# What Makes a Minibinder Better Against a DsrE Family Protein? D23R to P8N + D56E

Target, a DsrE family protein from Betaproteobacteria (possibly one domain of it): MYHLSDGVAQASRAMNNIRNHLTADPTVKIVVVAHGAGLDFLLDGATGSNGQPFAGAIADLANKGVRFAACNNTLQTRNISRDRLAMETAVVPSGVAEVARLQSREQFVYLRP

Starting binder, a minibinder of 69 residues: SNHRRMTEEEVDRAARLIEELVDQRDREGLRELVEEYGLDPDNAQLLRTMIAVAEDEYGVRFDIEFPNQ

Here is the predicted structure of the unmutated complex.
Amino acid sequence: MYHLSDGVAQASRAMNNIRNHLTADPTVKIVVVAHGAGLDFLLDGATGSNGQPFAGAIADLANKGVRFAACNNTLQTRNISRDRLAMETAVVPSGVAEVARLQSREQFVYLRP
Amino acid sequence: SNHRRMTEEEVDRAARLIEELVDQRDREGLRELVEEYGLDPDNAQLLRTMIAVAEDEYGVRFDIEFPNQ
Repeated sequence: MYHLSDGVAQASRAMNNIRNHLTADPTVKIVVVAHGAGLDFLLDGATGSNGQPFAGAIADLANKGVRFAACNNTLQTRNISRDRLAMETAVVPSGVAEVARLQSREQFVYLRP
Repeated sequence: SNHRRMTEEEVDRAARLIEELVDQRDREGLRELVEEYGLDPDNAQLLRTMIAVAEDEYGVRFDIEFPNQ
């Protein structure tokens, strides 16, 4: 799993890391868990520091089986409507709980770009 | 009990509790949780991960010492 908390620069690195990871292991299961500022790349109209939109990359990776999970506690704290999230995004009750579940029940490895 | 892996139910409860304790800056509560479960190496790694994620969420750092560090 990829833990994102640090805004769009981290998200850009993560998207590149995930593409390379899928190339190296096409059967790998990848989940991105986003909370705090790490949720920003999932919002409608989000762009990287170079002005590149994230929407295409999110759609491409989701089509390859990458799961994107957004923390509901962050949505509530930041007053963000679910309608602002990319359609490929699943909302989970808590980012902490999703990380714990993935690591303990599904044996995901923890990665933080 | 201190040397056994947490059950799925215990993990779910620990995740909710860690989120609350970090939000409230409750260092003692975190220390007690780590003392209860943290002797098992798999539990310790999971608790470190959960605490680190919650610390990032709430913008705080604790220096929680784990047994057998």

Where do the two meet? The target offers a helix running from about Val96 to Arg105, with strand residues His3 and His35 and loop residues Ser5, Ser94, Tyr110 and Arg112 nearby. The starting binder covers this site with helices 1 and 3. From helix 1, Glu8 forms a salt bridge with target Arg105, Val11 and Ala15 lie along the target helix, and Glu19 hydrogen-bonds to target Asn73 and Ser94. From helix 3, Leu46, Met50 and Val53 supply nonpolar surface, Thr49 hydrogen-bonds to target Gln103, and Asp56 pairs with target Arg112.

Structures and outcomes alike are computed, not measured: a structure prediction model's view of the interface decides each effect on binding. Every trial is compared with the baseline, the best design so far, which at first is the starting binder.

## D23R

If D23R were made in helix 1, would you call the result a stronger or weaker binder?

Stronger, by prediction, so the change joins the baseline. The contacts don't directly explain why: neither Asp23 nor Arg23 holds a lasting contact with the target. The shifts appear in helix 3, where binder Asp56 now also rests on target His3, and Glu57 on target His35.

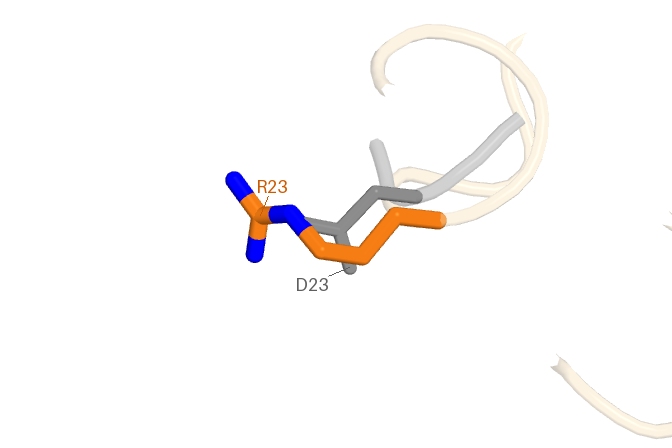
Close-up of D23R, with the old side chain in gray and the new one in orange; no target residue (blue) is close enough to be drawn. These views use one predicted model apiece and draw its polar contacts as dashes; the text counts only contacts that most of the models share.

## D12H + E57D

Should you expect D12H + E57D, one change in helix 1 and one in helix 3, to boost binding?

No, expect a steep predicted decline; the baseline stays. Before the changes, binder Asp12 forms a salt bridge with target Arg105, and Glu57 lies against target His35. Afterwards neither new side chain is placed with confidence. A likely factor is that histidine lacks aspartate's full negative charge, but the two changes came together, so the blame can't be divided.

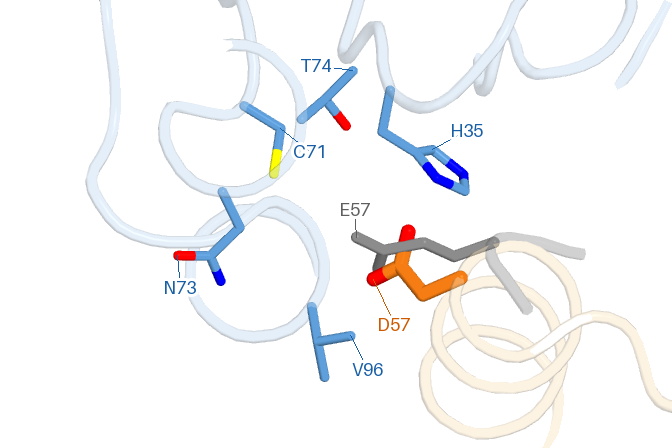
Close-up of E57D near target His35, Cys71, Asn73, Thr74 and Val96.

## A54E

If we introduced A54E in helix 3, should we expect the binder to improve?

No, expect a large predicted decline, and no update to the baseline. Binder Ala54 only grazes target Val96, and Glu54 has no reliable placement. Since this change stands alone, the loss belongs to it. Probably a bulkier, charged side chain suits the space beside a nonpolar valine poorly.

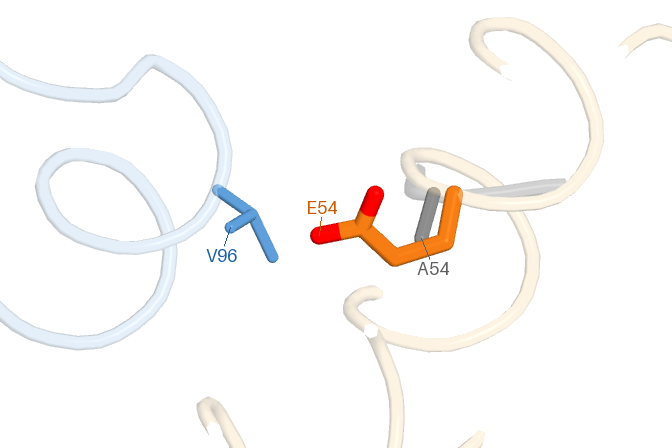
Close-up of A54E beside target Val96.

## D56S + E57K

Does D56S + E57K, at neighboring positions in helix 3, compromise binding relative to the baseline?

Yes, badly, according to the prediction, and the pair is dropped. In the baseline, Asp56 hydrogen-bonds to target Ser5, touches His3 and forms a salt bridge with Arg112, while Glu57 sits against His35. Neither replacement is confidently placed. Serine cannot supply the charge that pairs with Arg112, which plausibly hurts, but the share due to E57K is unknown.

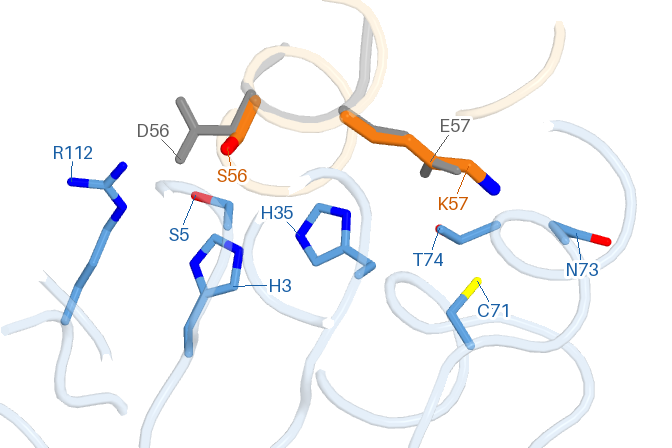
Close-up of D56S and E57K, laid onto the earlier design's pose, near target His3, Ser5, His35, Cys71, Asn73, Thr74 and Arg112.

## E8P

If E8P were made in helix 1, would you call the result a stronger or weaker binder?

Neither; it is predicted to be comparable to before, and the baseline keeps Glu8. Pro8 still rests on target Arg105 but loses the salt bridge. Elsewhere, Glu57 gains hydrogen bonds to target His35 and Thr74, while Ala15 leaves Ala97 and Leu46 leaves Ala100 and Ser104. These gains and losses may roughly cancel.

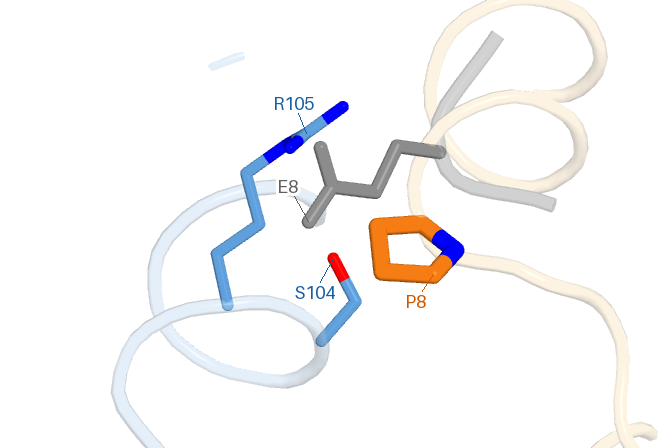
Close-up of E8P near target Ser104 and Arg105.

## E8Q + V11H

Should you expect E8Q + V11H, both in helix 1, to boost binding?

No, expect a severe predicted decline; the baseline is unchanged. It has Glu8 paired with target Arg105 and Val11 lying against target Ser104, whereas the new side chains have no trustworthy position. Losing the charge at position 8 was tolerated with proline, so the more polar histidine at 11 is a reasonable suspect. Still, neither change is tested alone here.

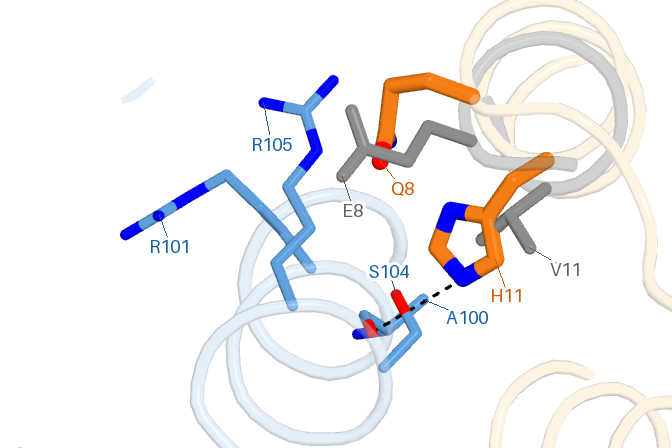
Close-up of V11H and E8Q near target Ala100, Arg101, Ser104 and Arg105.

## A52I

If we introduced A52I in helix 3, should we expect the binder to improve?

Yes, improvement is predicted, and Ile52 enters the baseline. Ala52 has no lasting target contact; Ile52 reaches just far enough to brush target Tyr110. A larger nonpolar side chain may suit that aromatic neighbor, though so light a touch is thin evidence. Glu57 also loses its contact with His35.

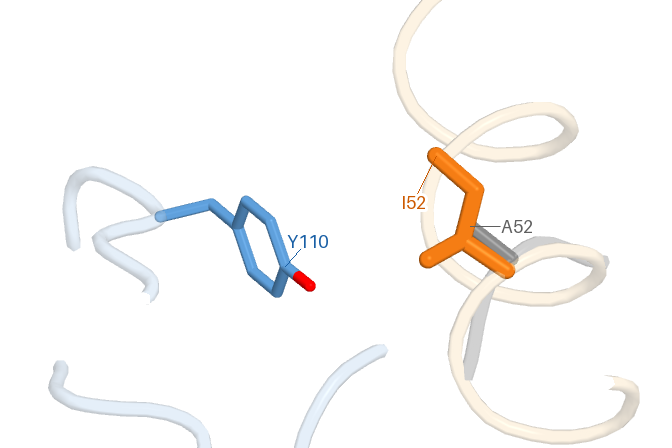
Close-up of A52I near target Tyr110.

## M50Q

Does M50Q, in helix 3, compromise binding relative to the baseline?

Yes, the prediction is a large loss, and Met50 stays. This methionine lies against target Val96 and Ala100, both nonpolar. Gln50 is not confidently placed. The two side chains are similar in size, so the likely problem is polarity: glutamine brings a polar group to a nonpolar patch.

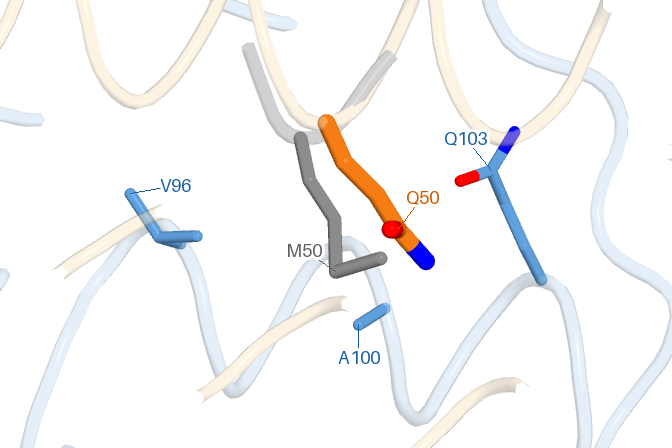
Close-up of M50Q near target Val96, Ala100 and Gln103.

## A54R + E57D

If A54R + E57D were made in helix 3, would you call the result a stronger or weaker binder?

Much weaker, by prediction, so neither change is kept. Ala54 lightly touches target Val96, and Glu57 skims His35, Cys71, Asn73 and Thr74; both replacements lack a dependable position. Arginine, like the glutamate tried earlier at 54, is large and charged, which fits the idea that this spot wants a small residue. E57D may contribute too.

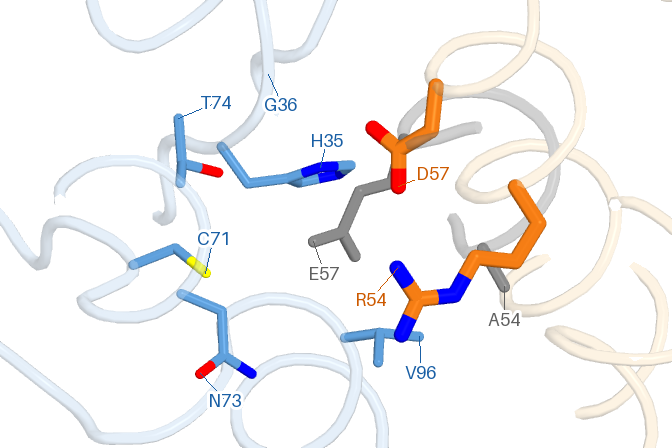
Close-up of E57D and A54R near target His35, Gly36, Cys71, Asn73, Thr74 and Val96.

## D12G

Should you expect D12G, in helix 1, to boost binding?

No, expect a predicted decline, with Asp12 retained. Its salt bridge with target Arg105 disappears, and Gly12 makes no lasting contact of its own. Here the change is isolated, and the simplest inference is that a negative charge facing Arg105 is worth keeping.

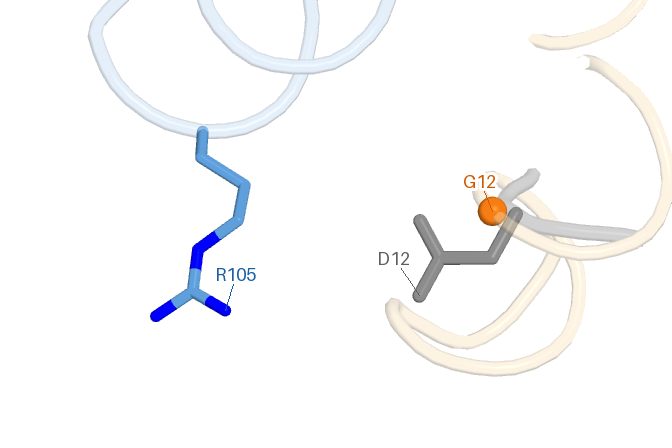
Close-up of D12G near target Arg105.

## E19I + V53R

If we introduced E19I + V53R, one change in each interface helix, should we expect the binder to improve?

No, expect a drastic predicted decline; the baseline holds. Glu19 in helix 1 hydrogen-bonds to target Asn73 and Ser94 and lies against Val96. Val53 in helix 3 nestles among His3, His35, Val96 and Val99. Neither new side chain is confidently placed. Each probably mismatches its surroundings, since isoleucine cannot replace the hydrogen bonds and arginine brings charge beside valines, but their effects aren't separated.

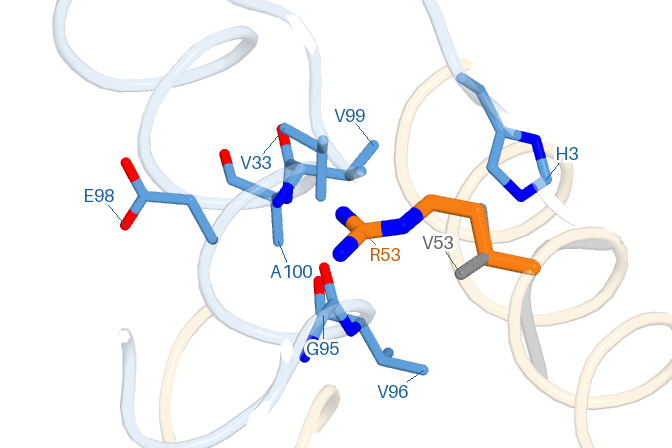
Close-up of V53R, laid onto the earlier design's pose, near target His3, Val33, Gly95, Val96, Glu98, Val99 and Ala100.

## L46H

Does L46H, in helix 3, compromise binding relative to the baseline?

Yes, a decline is predicted, and Leu46 remains. His46 keeps contact with target Gln103 and Ser104 but loses Ala100, perhaps because it is more polar than leucine. Ala15 also leaves Ala97. New contacts from Val11 to Ala100, Thr49 to Gln103 and Glu57 to His35 evidently don't make up for the change.

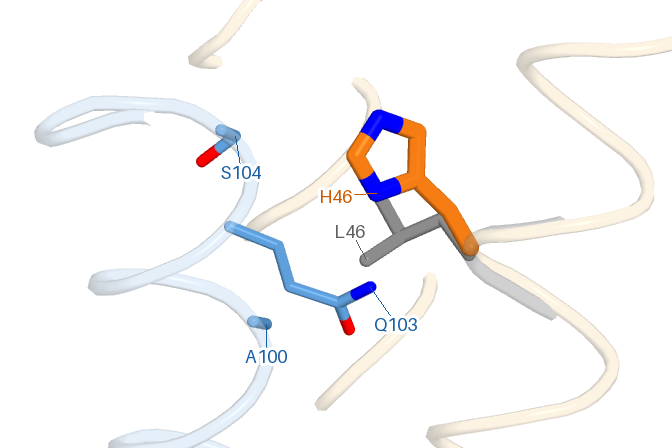
Close-up of L46H near target Ala100, Gln103 and Ser104.

## E8P + Q45R

If E8P + Q45R were made, in helices 1 and 3, would you call the result a stronger or weaker binder?

Much stronger, by prediction, and both changes join the baseline. Pro8 keeps its contact with target Arg105 without the salt bridge, but Glu9 now forms one with the same arginine, which may compensate. Val11 gains Ala100 and Thr49 gains Gln103, while Ala15 and Leu46 lose contacts. Arg45 has no lasting contact, where Gln45 grazed Gln103. E8P alone was neutral on an earlier baseline, so Q45R or the combination may matter, but that isn't settled.

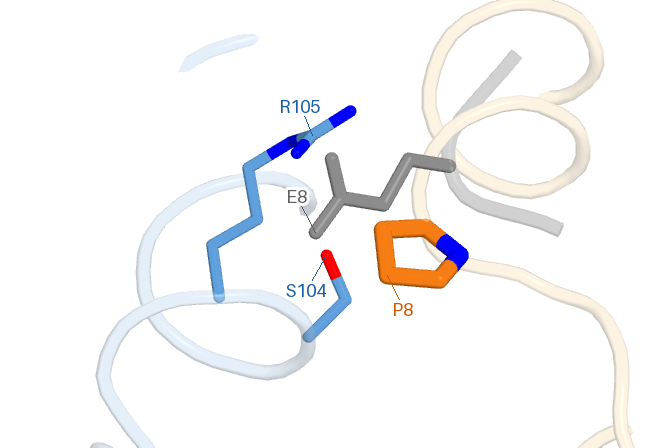
Close-up of E8P near target Ser104 and Arg105.

## V60P

Should you expect V60P, in a binder loop, to boost binding?

No, expect a large predicted decline; Val60 stays. Neither residue has a lasting contact with the target. The one recorded loss is the salt bridge between binder Glu9 and target Arg105, and that alone hardly explains so large a drop.

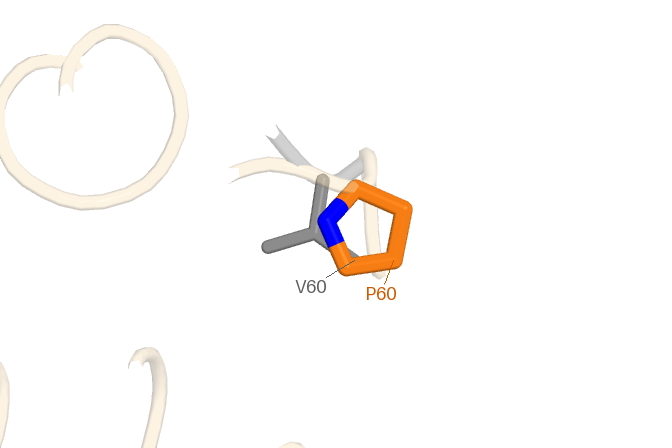
Close-up of V60P; no target residue is close enough to be drawn.

## E9D + I18V

If we introduced E9D + I18V in helix 1, should we expect the binder to improve?

Yes, improvement is predicted, and the baseline takes on both. Asp9 preserves the negative charge and the salt bridge with target Arg105; position 18 has no lasting target contact before or after. Thr49 loses its contact with Gln103, and Met50 with Val96, so the contacts don't account for the gain or show which change matters.

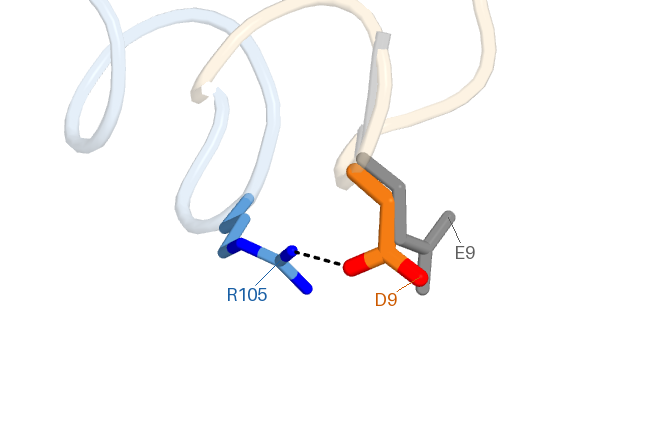
Close-up of E9D near target Arg105.

## R45D + V53L

Does R45D + V53L, both in helix 3, compromise binding relative to the baseline?

Yes, severely, by prediction, and the baseline is left alone. In it, Arg45 hydrogen-bonds to target Gln103; Asp45 makes no lasting contact, and Thr49 loses its own hydrogen bond to Gln103. Leu53 keeps His3, Val96 and Val99, gives up His35 and reaches Tyr110. The lost hydrogen bonds may contribute, but the test can't separate the two changes.

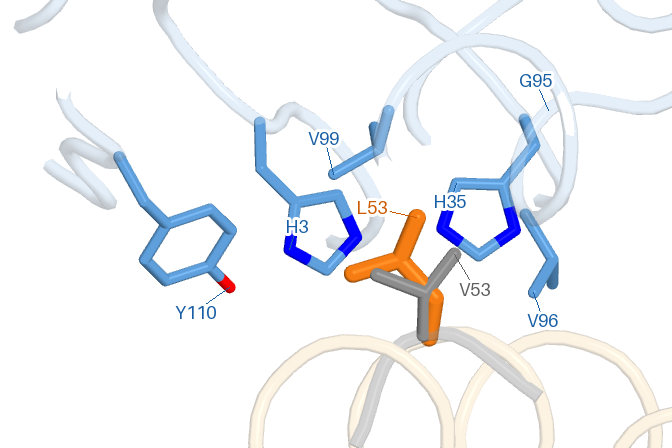
Close-up of V53L near target His3, His35, Gly95, Val96, Val99 and Tyr110.

## P8S

If P8S were made in helix 1, would you call the result a stronger or weaker binder?

Neither; the predicted binding is comparable, and Pro8 is kept. Ser8 still rests against target Arg105 and adds a hydrogen bond to Ser104. That extra bond brings no predicted advantage, which suggests that position 8 is not very demanding.

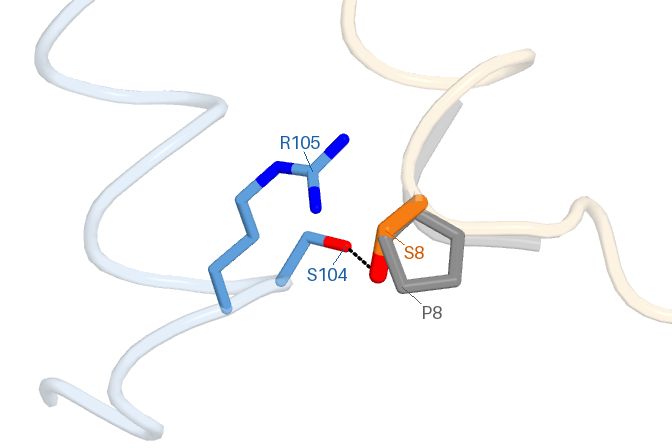
Close-up of P8S near target Ser104 and Arg105.

## P8N + D56E

Should you expect P8N + D56E, in helices 1 and 3, to boost binding?

No, expect no meaningful predicted change; the baseline stands. Asn8 keeps the contact with target Arg105. Glu56 retains the salt bridge with Arg112 and the hydrogen bond to Ser5, and adds one to His3. Keeping the negative charge at 56 probably helps explain why so little changes.

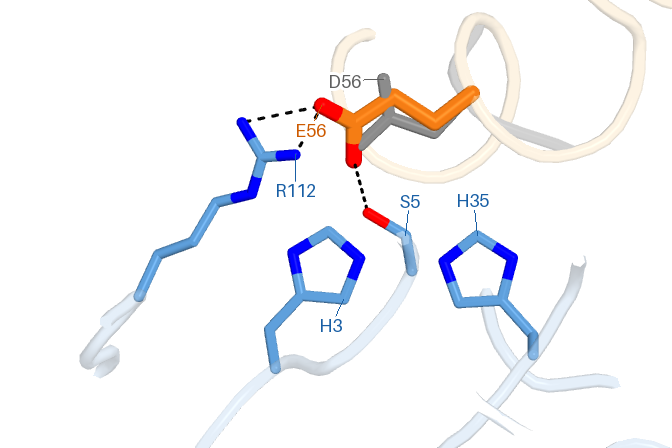
Close-up of D56E near target His3, Ser5, His35 and Arg112.

## The overall best design

The best design is the baseline set by E9D + I18V. It carries D23R, A52I, E8P, Q45R, E9D and I18V, and is predicted to bind far better than the starting binder.

Final sequence: SNHRRMTPDEVDRAARLVEELVRQRDREGLRELVEEYGLDPDNARLLRTMIIVAEDEYGVRFDIEFPNQ

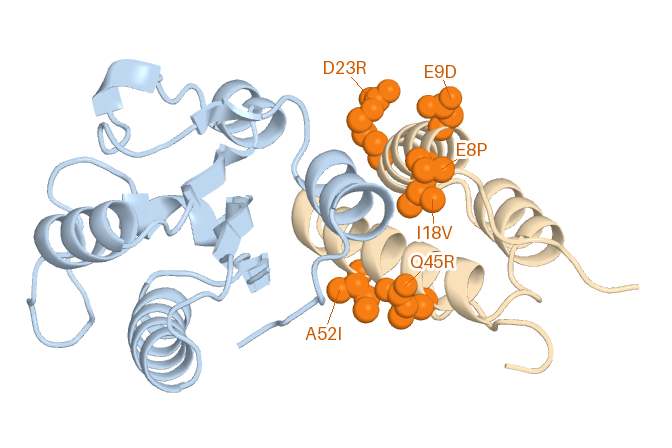
The whole final complex, with the target in pale blue, the binder in pale orange and the side chains that differ from the start as orange spheres.

## What does this target want from a binder?

The predictions favor negative charge facing target Arg105 and Arg112. Asp12 has the clearest support, because D12G alone weakens predicted binding. Position 9 pairs with Arg105 as either glutamate or aspartate. At 56, glutamate is tolerated alongside P8N, while serine fails only in company with E57K.

Along the target helix, the predictions favor nonpolar side chains: Met50 and Leu46, each supported by a single change, and probably Val11 and Val53, whose replacements were always paired. Position 54 seems to need something small, since glutamate fails alone and arginine fails in a pair.

Polar contacts frame this patch. Glu19 reaches Asn73 and Ser94, Arg45 and Thr49 reach Gln103, and Glu57 reaches His35, Thr74 and the backbone of Gly36. Keeping Glu19 and Glu57 looks prudent, though neither was tested alone.

Position 8 is forgiving: proline, serine and asparagine all appear workable. Residues away from the interface still count, as D23R and V60P show in opposite directions. What the predictions advise against is polar or bulky charged groups in the nonpolar patch, loss of the acidic partners, and proline at position 60.